Side-chain changes in a minibinder against a tail protein

A tyrosine on one strand of the target, a tail protein, lies at the heart of the site, touched by side chains from both helices of a 63-residue minibinder. All structures and binding effects described here are computed, not measured.

Target sequence: MAIGDVYADIQSIGAGSYLDIQPAAGSEAVIHNVYHEGGVEIYRYDGVNNLLFATAIDAGVYAYYAFHVNNTDRIRIKNTESAAKLIGFDGIYTKVT

Starting binder sequence: SIYRLFLVKDGRKILKEESDDKEFIEKLMEGMLKTFRKFLKKSKGKVSKKSIEAFYSMHIEEN

This is the structural model for those sequences.
Amino acid sequence: MAIGDVYADIQSIGAGSYLDIQPAAGSEAVIHNVYHEGGVEIYRYDGVNNLLFATAIDAGVYAYYAFHVNNTDRIRIKNTESAAKLIGFDGIYTKVT
Amino acid sequence: SIYRLFLVKDGRKILKEESDDKEFIEKLMEGMLKTFRKFLKKSKGKVSKKSIEAFYSMHIEEN
């Protein structure tokens, strides 16, 4: 794993649950896209505070901003639907240990 | 030269990344397309037409 490597995942996320975009301690990344099969809420999360940043509906890709994340200050994506839905992301590592 | 990766959505060019390293920008574009194709497959194509059009609009500009 090196700086500039792709950081990506796709998971089935249960109703009301979160995909937590949390790189390993000592690593950092920039997230470019969020892929969603249904409605989602996108939060900045610091381990204590969960700040709603954006929402999206239907199935698509949220592509509007780049989000810098590290192990503690990061992004969480909530499935707001009543059934499990696919959620994914991609970005690049900007710091690795 | 500077290479910039753009995606066009709703008539707006969105800058994803820029670098003087062409291979890095090409690797990034390929990675995004790979993730998107995987998502399309897993979701059985249930993705908005606007999102599909936006991803296939991705292109690199050189200055």

That tyrosine is the target's Tyr35, and the binder's Thr35, Phe36, Phe39 and Phe55 gather around it, while the binder's second strand meets target His32 and Tyr64. Each round changes the binder and compares it with the template, the best design so far.

1. Q: What follows from arginine in place of both Lys27 and Met32 in the first helix, with methionine in place of Phe55 in the second? A: Predicted affinity falls sharply. Position 27 trades a salt bridge with target Asp5 for a hydrogen bond to the Gly4 backbone. Arg32 bonds to target His32, but binder Lys16 loses its bond to target Asn33. Met55 keeps the old ring's partners. No single change can be blamed.

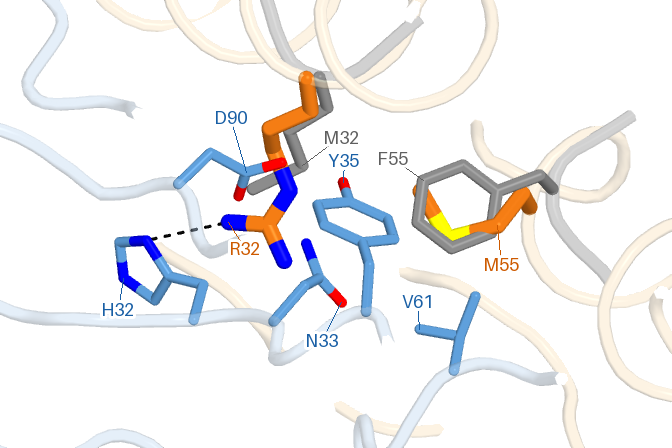
Arginine in place of Met32 and methionine in place of Phe55, old side chains gray and new orange, with target His32, Tyr35 and Val61 in blue. In every panel, a dashed line is a polar contact in that particular model; the text follows the consensus of the predictions, so the two can differ.

2. Q: What does tyrosine in place of Ser43, in the first helix, do? A: The modelled interaction gets much weaker. The serine only grazes target Glu37 and Leu86, whereas the ring rests on Glu37 and Ala59. Binder Phe39, however, loses target Ile10 and Leu86, suggesting that the added bulk unseats this neighbour.

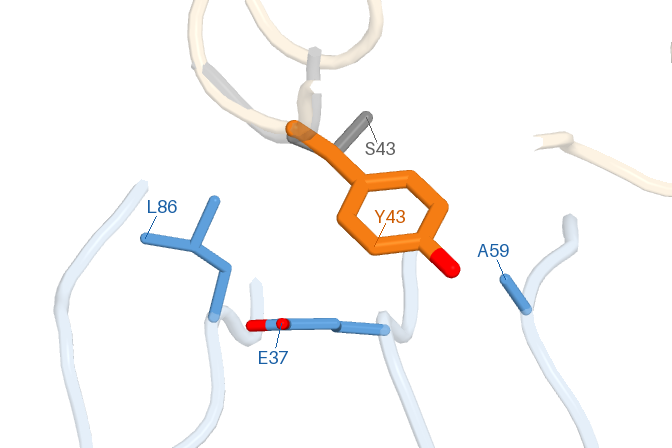
Tyrosine in place of Ser43, with target Glu37, Ala59 and Leu86.

3. Q: How does the binder fare with phenylalanine in place of first-strand Lys9, methionine in place of Lys27 and arginine in place of Met32? A: Predicted affinity falls steeply. No reliable pose emerges, so the new contacts are unknown. Removing the lysines' links to the target's Val61 backbone and Asp5 may contribute.

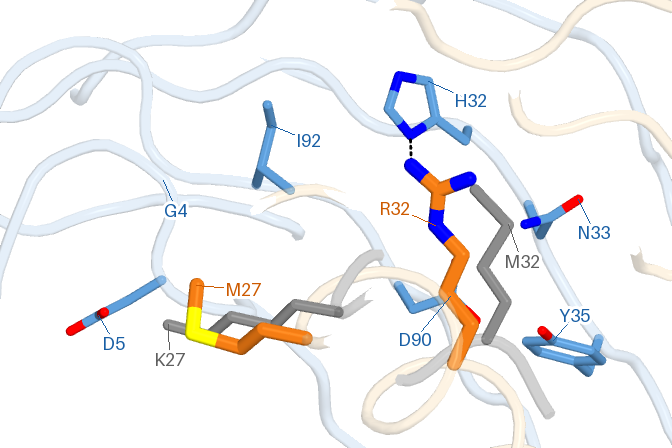
Arginine in place of Met32 and methionine in place of Lys27, with target Asp5, His32 and Asp90.

4. Q: What about tyrosine in place of Phe6, in the first strand? A: Predicted affinity holds about level, and the template stays. Neither ring makes lasting contact with the target, so the added hydroxyl has no evident partner there.

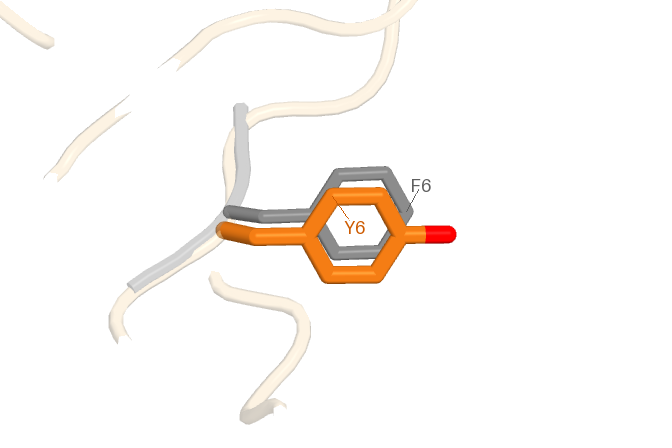
Tyrosine in place of Phe6, with no target residue close enough to draw.

5. Q: What comes of methionine in place of Val47, in the loop between the helices? A: The modelled interaction gets stronger, and this becomes the template. Valine only brushes target Ala59 and Gly60, while the longer, flexible methionine lies against Gly60 and Val61. That reach probably improves the seating of the first helix too, where binder Met32 and Thr35 gain hydrogen bonds to target Tyr35 and Asp90, respectively.

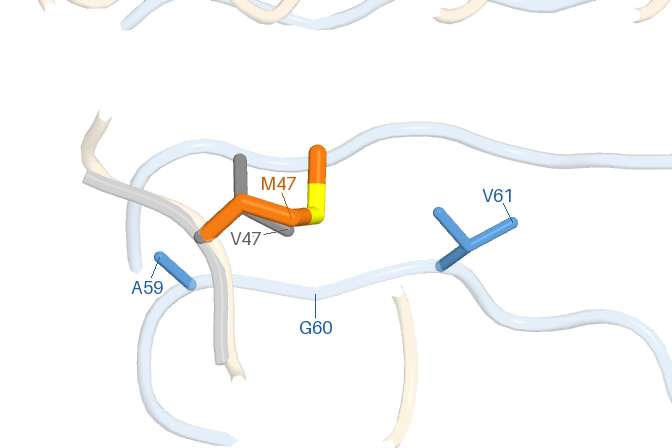
Methionine in place of Val47, with target Ala59, Gly60 and Val61.

6. Q: What happens with asparagine in place of Phe24, tyrosine in place of Thr35 and valine in place of Phe55, all in helices? A: Predicted affinity falls. Position 24 lets go of target Gly4 and Ile92, position 35 leaves target Tyr35 and Asp90 for Ala8, and position 55 keeps only target Val61. Lost nonpolar packing is a plausible cause, though each change's share is unknown.

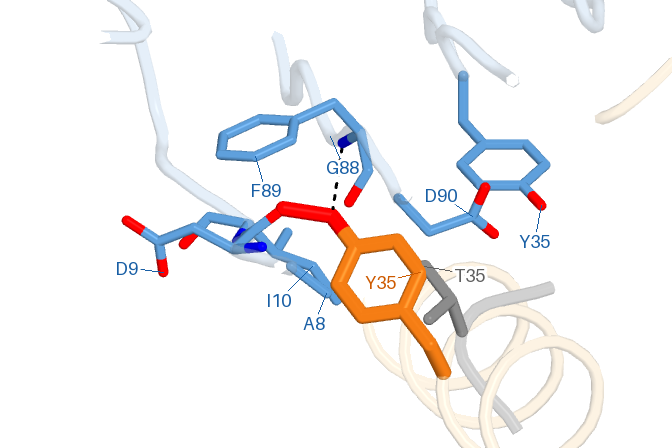
Tyrosine in place of Thr35, with target Ala8, Tyr35 and Asp90.

7. Q: How does leucine in place of Phe39, in the first helix, compare? A: It makes the modelled interaction far weaker. The ring spans target Ile10, Tyr35, His36, Glu37, Leu86, Ile87 and Gly88, of which leucine retains Ile10, Tyr35 and Leu86. Being hydrophobic is apparently not enough, as this patch seems to need a broad, flat side chain.

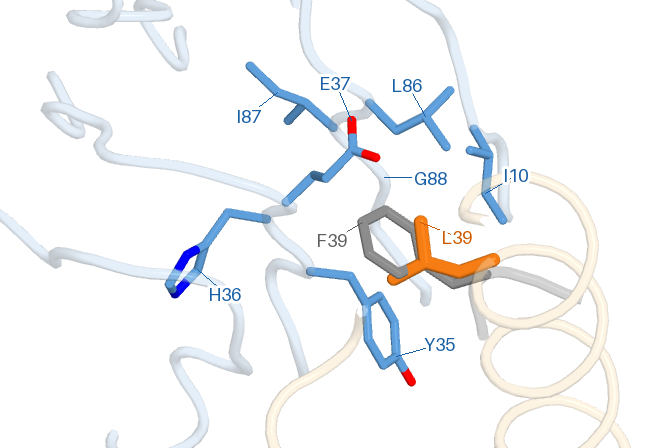
Leucine in place of Phe39, with target Ile10, Tyr35 and Leu86.

8. Q: What does glutamine in place of Met32 do? A: Predicted affinity is essentially unchanged, so methionine stays. Glutamine keeps the backbone hydrogen bond with target Tyr35 and exchanges packing against His32 for a bond to Asn33 and contact with Asp90, seemingly an even trade.

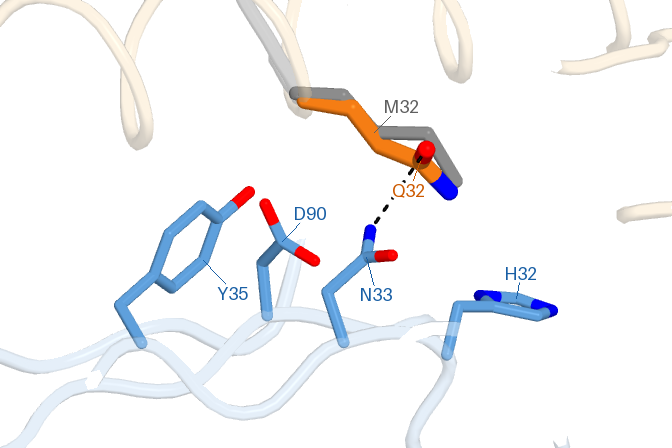
Glutamine in place of Met32, with target His32, Asn33, Tyr35 and Asp90.

9. Q: What results from glutamate in place of Asp10, in the loop between the first two strands? A: Predicted affinity falls a long way. Aspartate hydrogen-bonds to target Tyr64, while the variant cannot be placed with confidence. Since the charge is the same, the extra length may upset that bond or the turn itself.

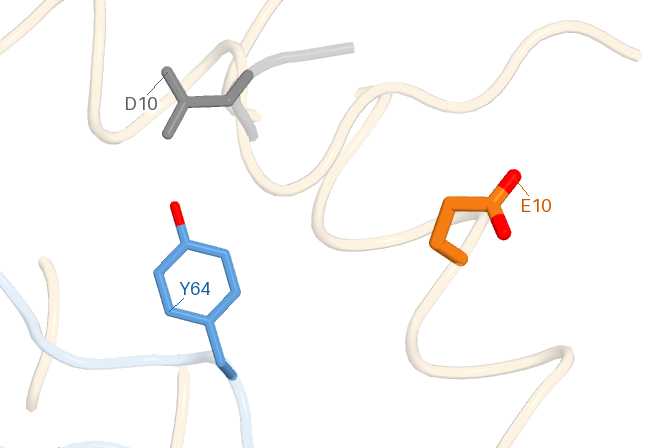
Glutamate in place of Asp10, laid onto the template's pose beside target Tyr64.

10. Q: What about glutamate in place of Arg12 and leucine in place of Lys16, in the second strand, plus tyrosine in place of Met47? A: The modelled interaction gets much weaker. Position 12 loses target Tyr64. Leu16 touches that ring but cannot make lysine's hydrogen bonds to target His32, Asn33 and Ala63. Tyr47 bonds to the target backbone at His36 and Gly60, so the strand's losses may outweigh a local gain.

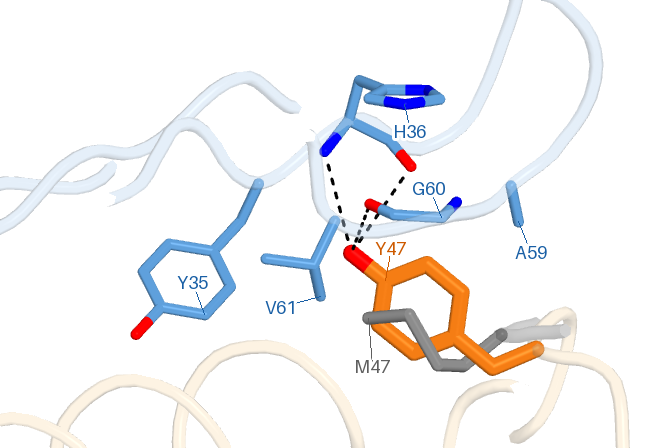
Tyrosine in place of Met47, with target His36, Ala59 and Gly60.

11. Q: How does methionine in place of Phe55 fare alone? A: Predicted affinity rises, and the change is carried forward. Both side chains touch target Tyr35 and Val61, but the flexible one may let the binder settle differently. Binder Leu7, Lys9 and Met32 gain contacts with target Ala63, Tyr64 and Asp90, respectively, although binder Thr35 loses its hydrogen bond. Round 1 includes this same change, showing how companions can mask a useful one.

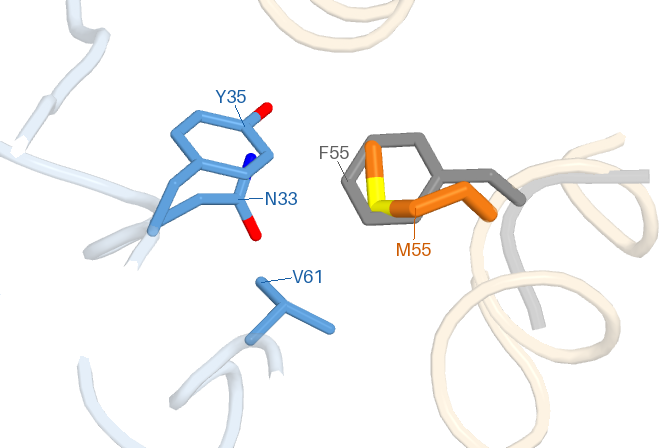
Methionine in place of Phe55, with target Asn33, Tyr35 and Val61.

12. Q: What follows from glutamate in place of Tyr56, in the second helix? A: The modelled interaction stays about as strong, and the template is kept. Neither residue steadily touches the target, which probably explains why such different chemistry is tolerated.

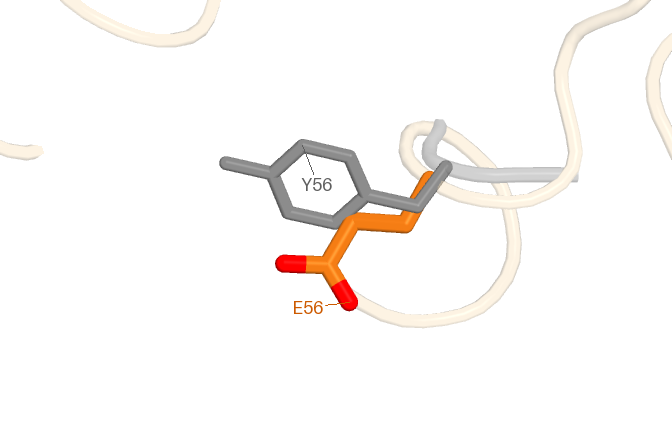
Glutamate in place of Tyr56, with no target residue close enough to draw.

13. Q: What happens with methionine in place of Arg12, tyrosine in place of second-strand Glu17 and histidine in place of Met47? A: The modelled interaction gets weaker. Met12 still leans on target Tyr64, but Tyr17 gives up the hydrogen bond to target His32, keeping only Ile92, and His47 loses target Gly60. Either loss could matter, and this round cannot separate them.

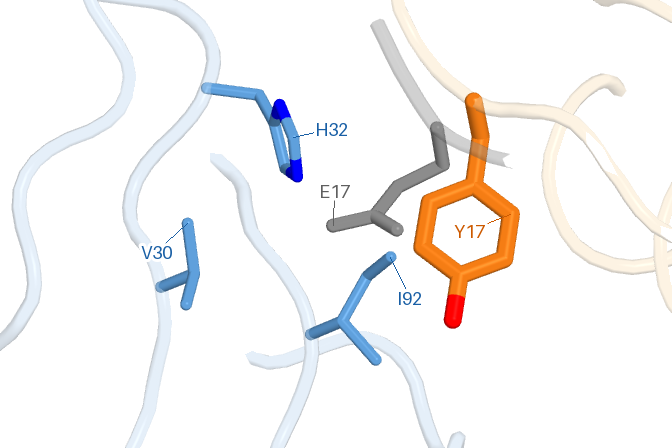
Tyrosine in place of Glu17, with target Val30, His32 and Ile92.

14. Q: What comes of methionine in place of Lys9, phenylalanine in place of first-helix Leu28 and glutamate in place of Phe39? A: There is a large fall in predicted affinity, with no dependable pose. In the template, these positions meet the target at Tyr64, His32 and the patch around Tyr35. Burying a charge on that largely nonpolar patch would probably be costly, but it is not tested alone.

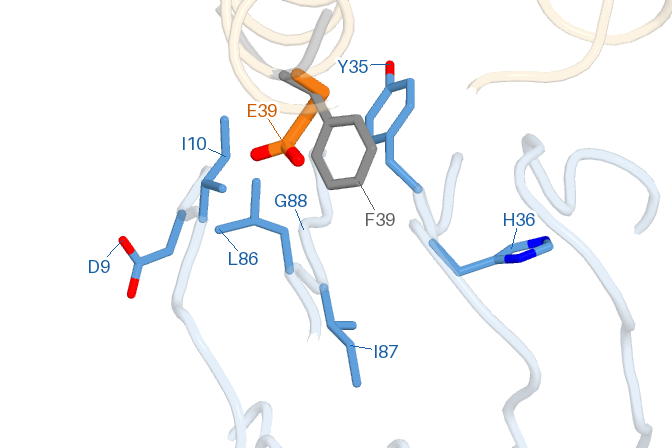
Glutamate in place of Phe39, laid onto the template's pose near target Ile10, Tyr35 and Leu86.

15. Q: How does the binder fare with phenylalanine in place of Lys27, aspartate in place of Met32 and alanine in place of Ser43? A: Its modelled interaction gets far weaker, and its placement is uncertain. Beforehand, Lys27 skims target Val6, Ser43 touches target Glu37, and Met32 lies against target His32 and Asp90. An aspartate there might be repelled by Asp90, though this is conjecture.

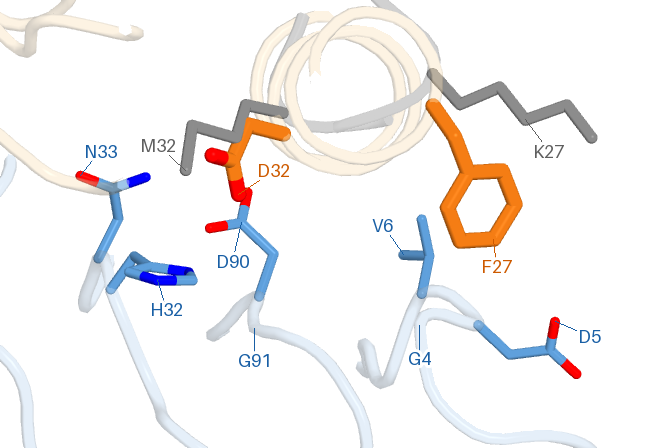
Aspartate in place of Met32 and phenylalanine in place of Lys27, laid onto the template's pose near target Val6, His32 and Asp90.

16. Q: What about valine in place of Leu28, glutamine in place of Met32 and leucine in place of loop residue Met58? A: Predicted affinity rises, and all three enter the template. Position 28 shifts from target His32 to Ile92, Gln32 adds a hydrogen bond to target Asn33, and position 58 still has no steady partner. The smaller valine might make room for glutamine, which is neutral alone in round 8, but the credit belongs to the set.

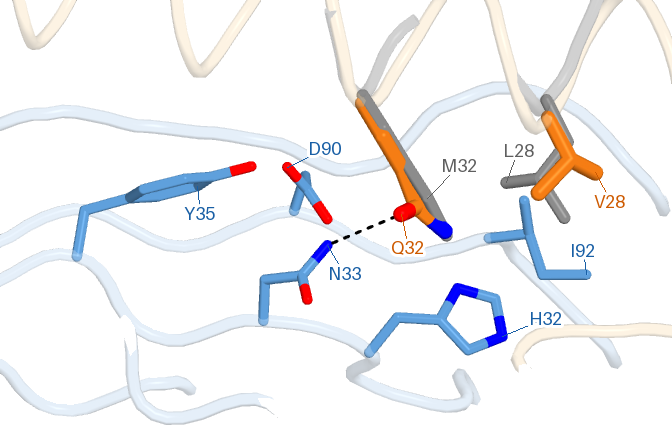
Glutamine in place of Met32 and valine in place of Leu28, with target His32, Asn33 and Ile92.

17. Q: What does asparagine in place of Glu17 do? A: Predicted affinity falls. The shorter, neutral side chain still hydrogen-bonds to target His32 but no longer lies against it. Glutamate's reach, and perhaps its charge, seems to add something beyond the bond.

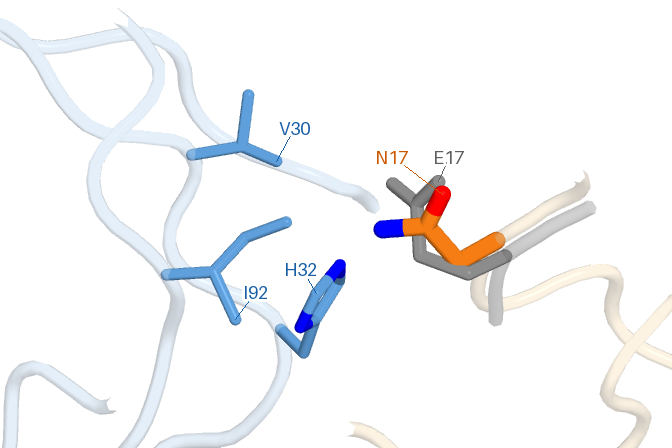
Asparagine in place of Glu17, with target Val30, His32 and Ile92.

18. Q: What results from leucine in place of Lys42, in the first helix? A: Predicted affinity hardly moves, and lysine stays. Both touch target Ile10, suggesting that lysine's hydrocarbon stem already does what leucine can. A new hydrogen bond from binder Gln32 to target His32 brings no evident benefit.

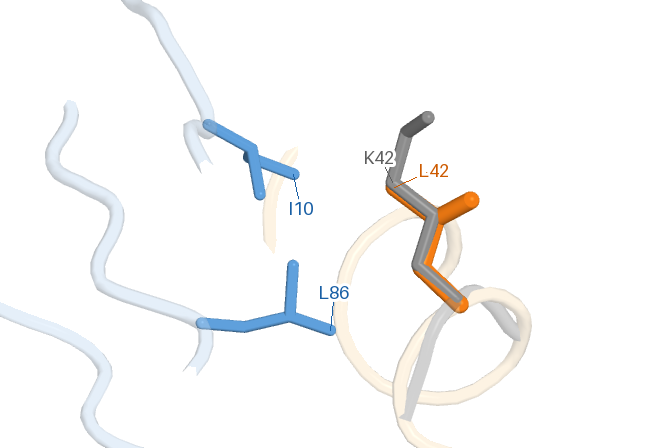
Leucine in place of Lys42, with target Ile10 and Leu86.

19. Q: How does tryptophan in place of Phe39 compare? A: The modelled interaction is about equally strong, so phenylalanine remains. Tryptophan covers the same target residues, while small gains and losses elsewhere appear to cancel. Set beside leucine in round 7, this supports a preference for an aromatic face.

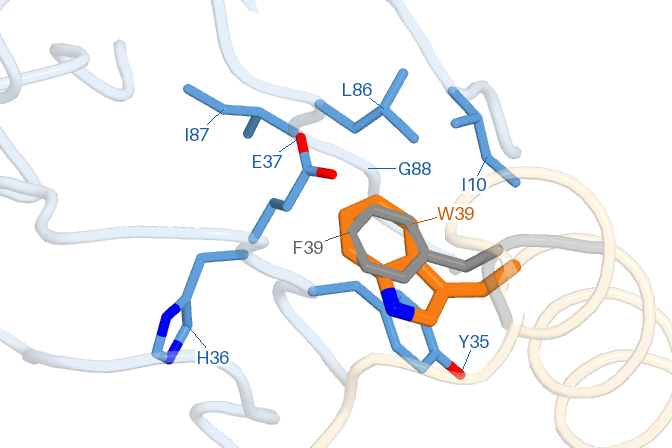
Tryptophan in place of Phe39, with target Ile10, Tyr35 and Leu86.

The best design is the template from round 16, with predicted affinity far above that of the start. It carries Val28, Gln32, Met47, Met55 and Leu58.

Final binder sequence: SIYRLFLVKDGRKILKEESDDKEFIEKVMEGQLKTFRKFLKKSKGKMSKKSIEAMYSLHIEEN

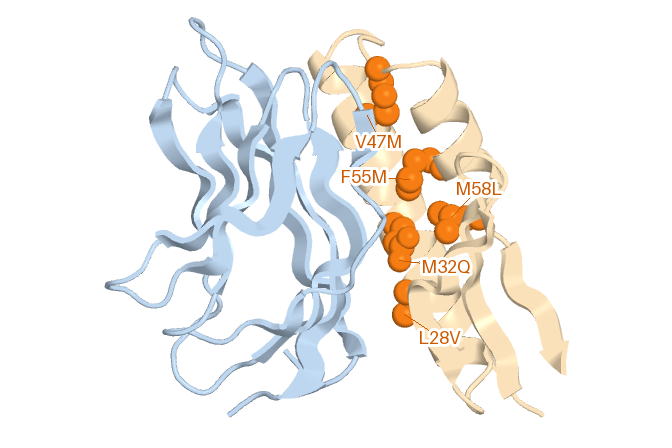
The whole final complex, target pale blue and binder pale orange, with side chains that differ from the start as orange spheres.

The predictions favor an aromatic ring at binder position 39, covering the target from Ile10 and Tyr35 to Gly88. They favor methionine at 47 and 55, against target Gly60, Val61 and Tyr35. Around this core they favor polar side chains of the proper length, with Asp10 for target Tyr64 and Glu17 for target His32. Position 32 accepts methionine or glutamine, the latter doing best alongside Val28 and Leu58. Binder Lys16, Phe24 and Thr35 also carry contacts, though they are only ever changed in groups, while positions 6, 42 and 56 tolerate the changes tried.

The predictions argue against a smaller aliphatic residue at 39, a bulky ring at 43, a longer acid at 10 and a shorter amide at 17. Charged residues at 32 or 39 also look unfavorable, although that evidence comes only from combined changes.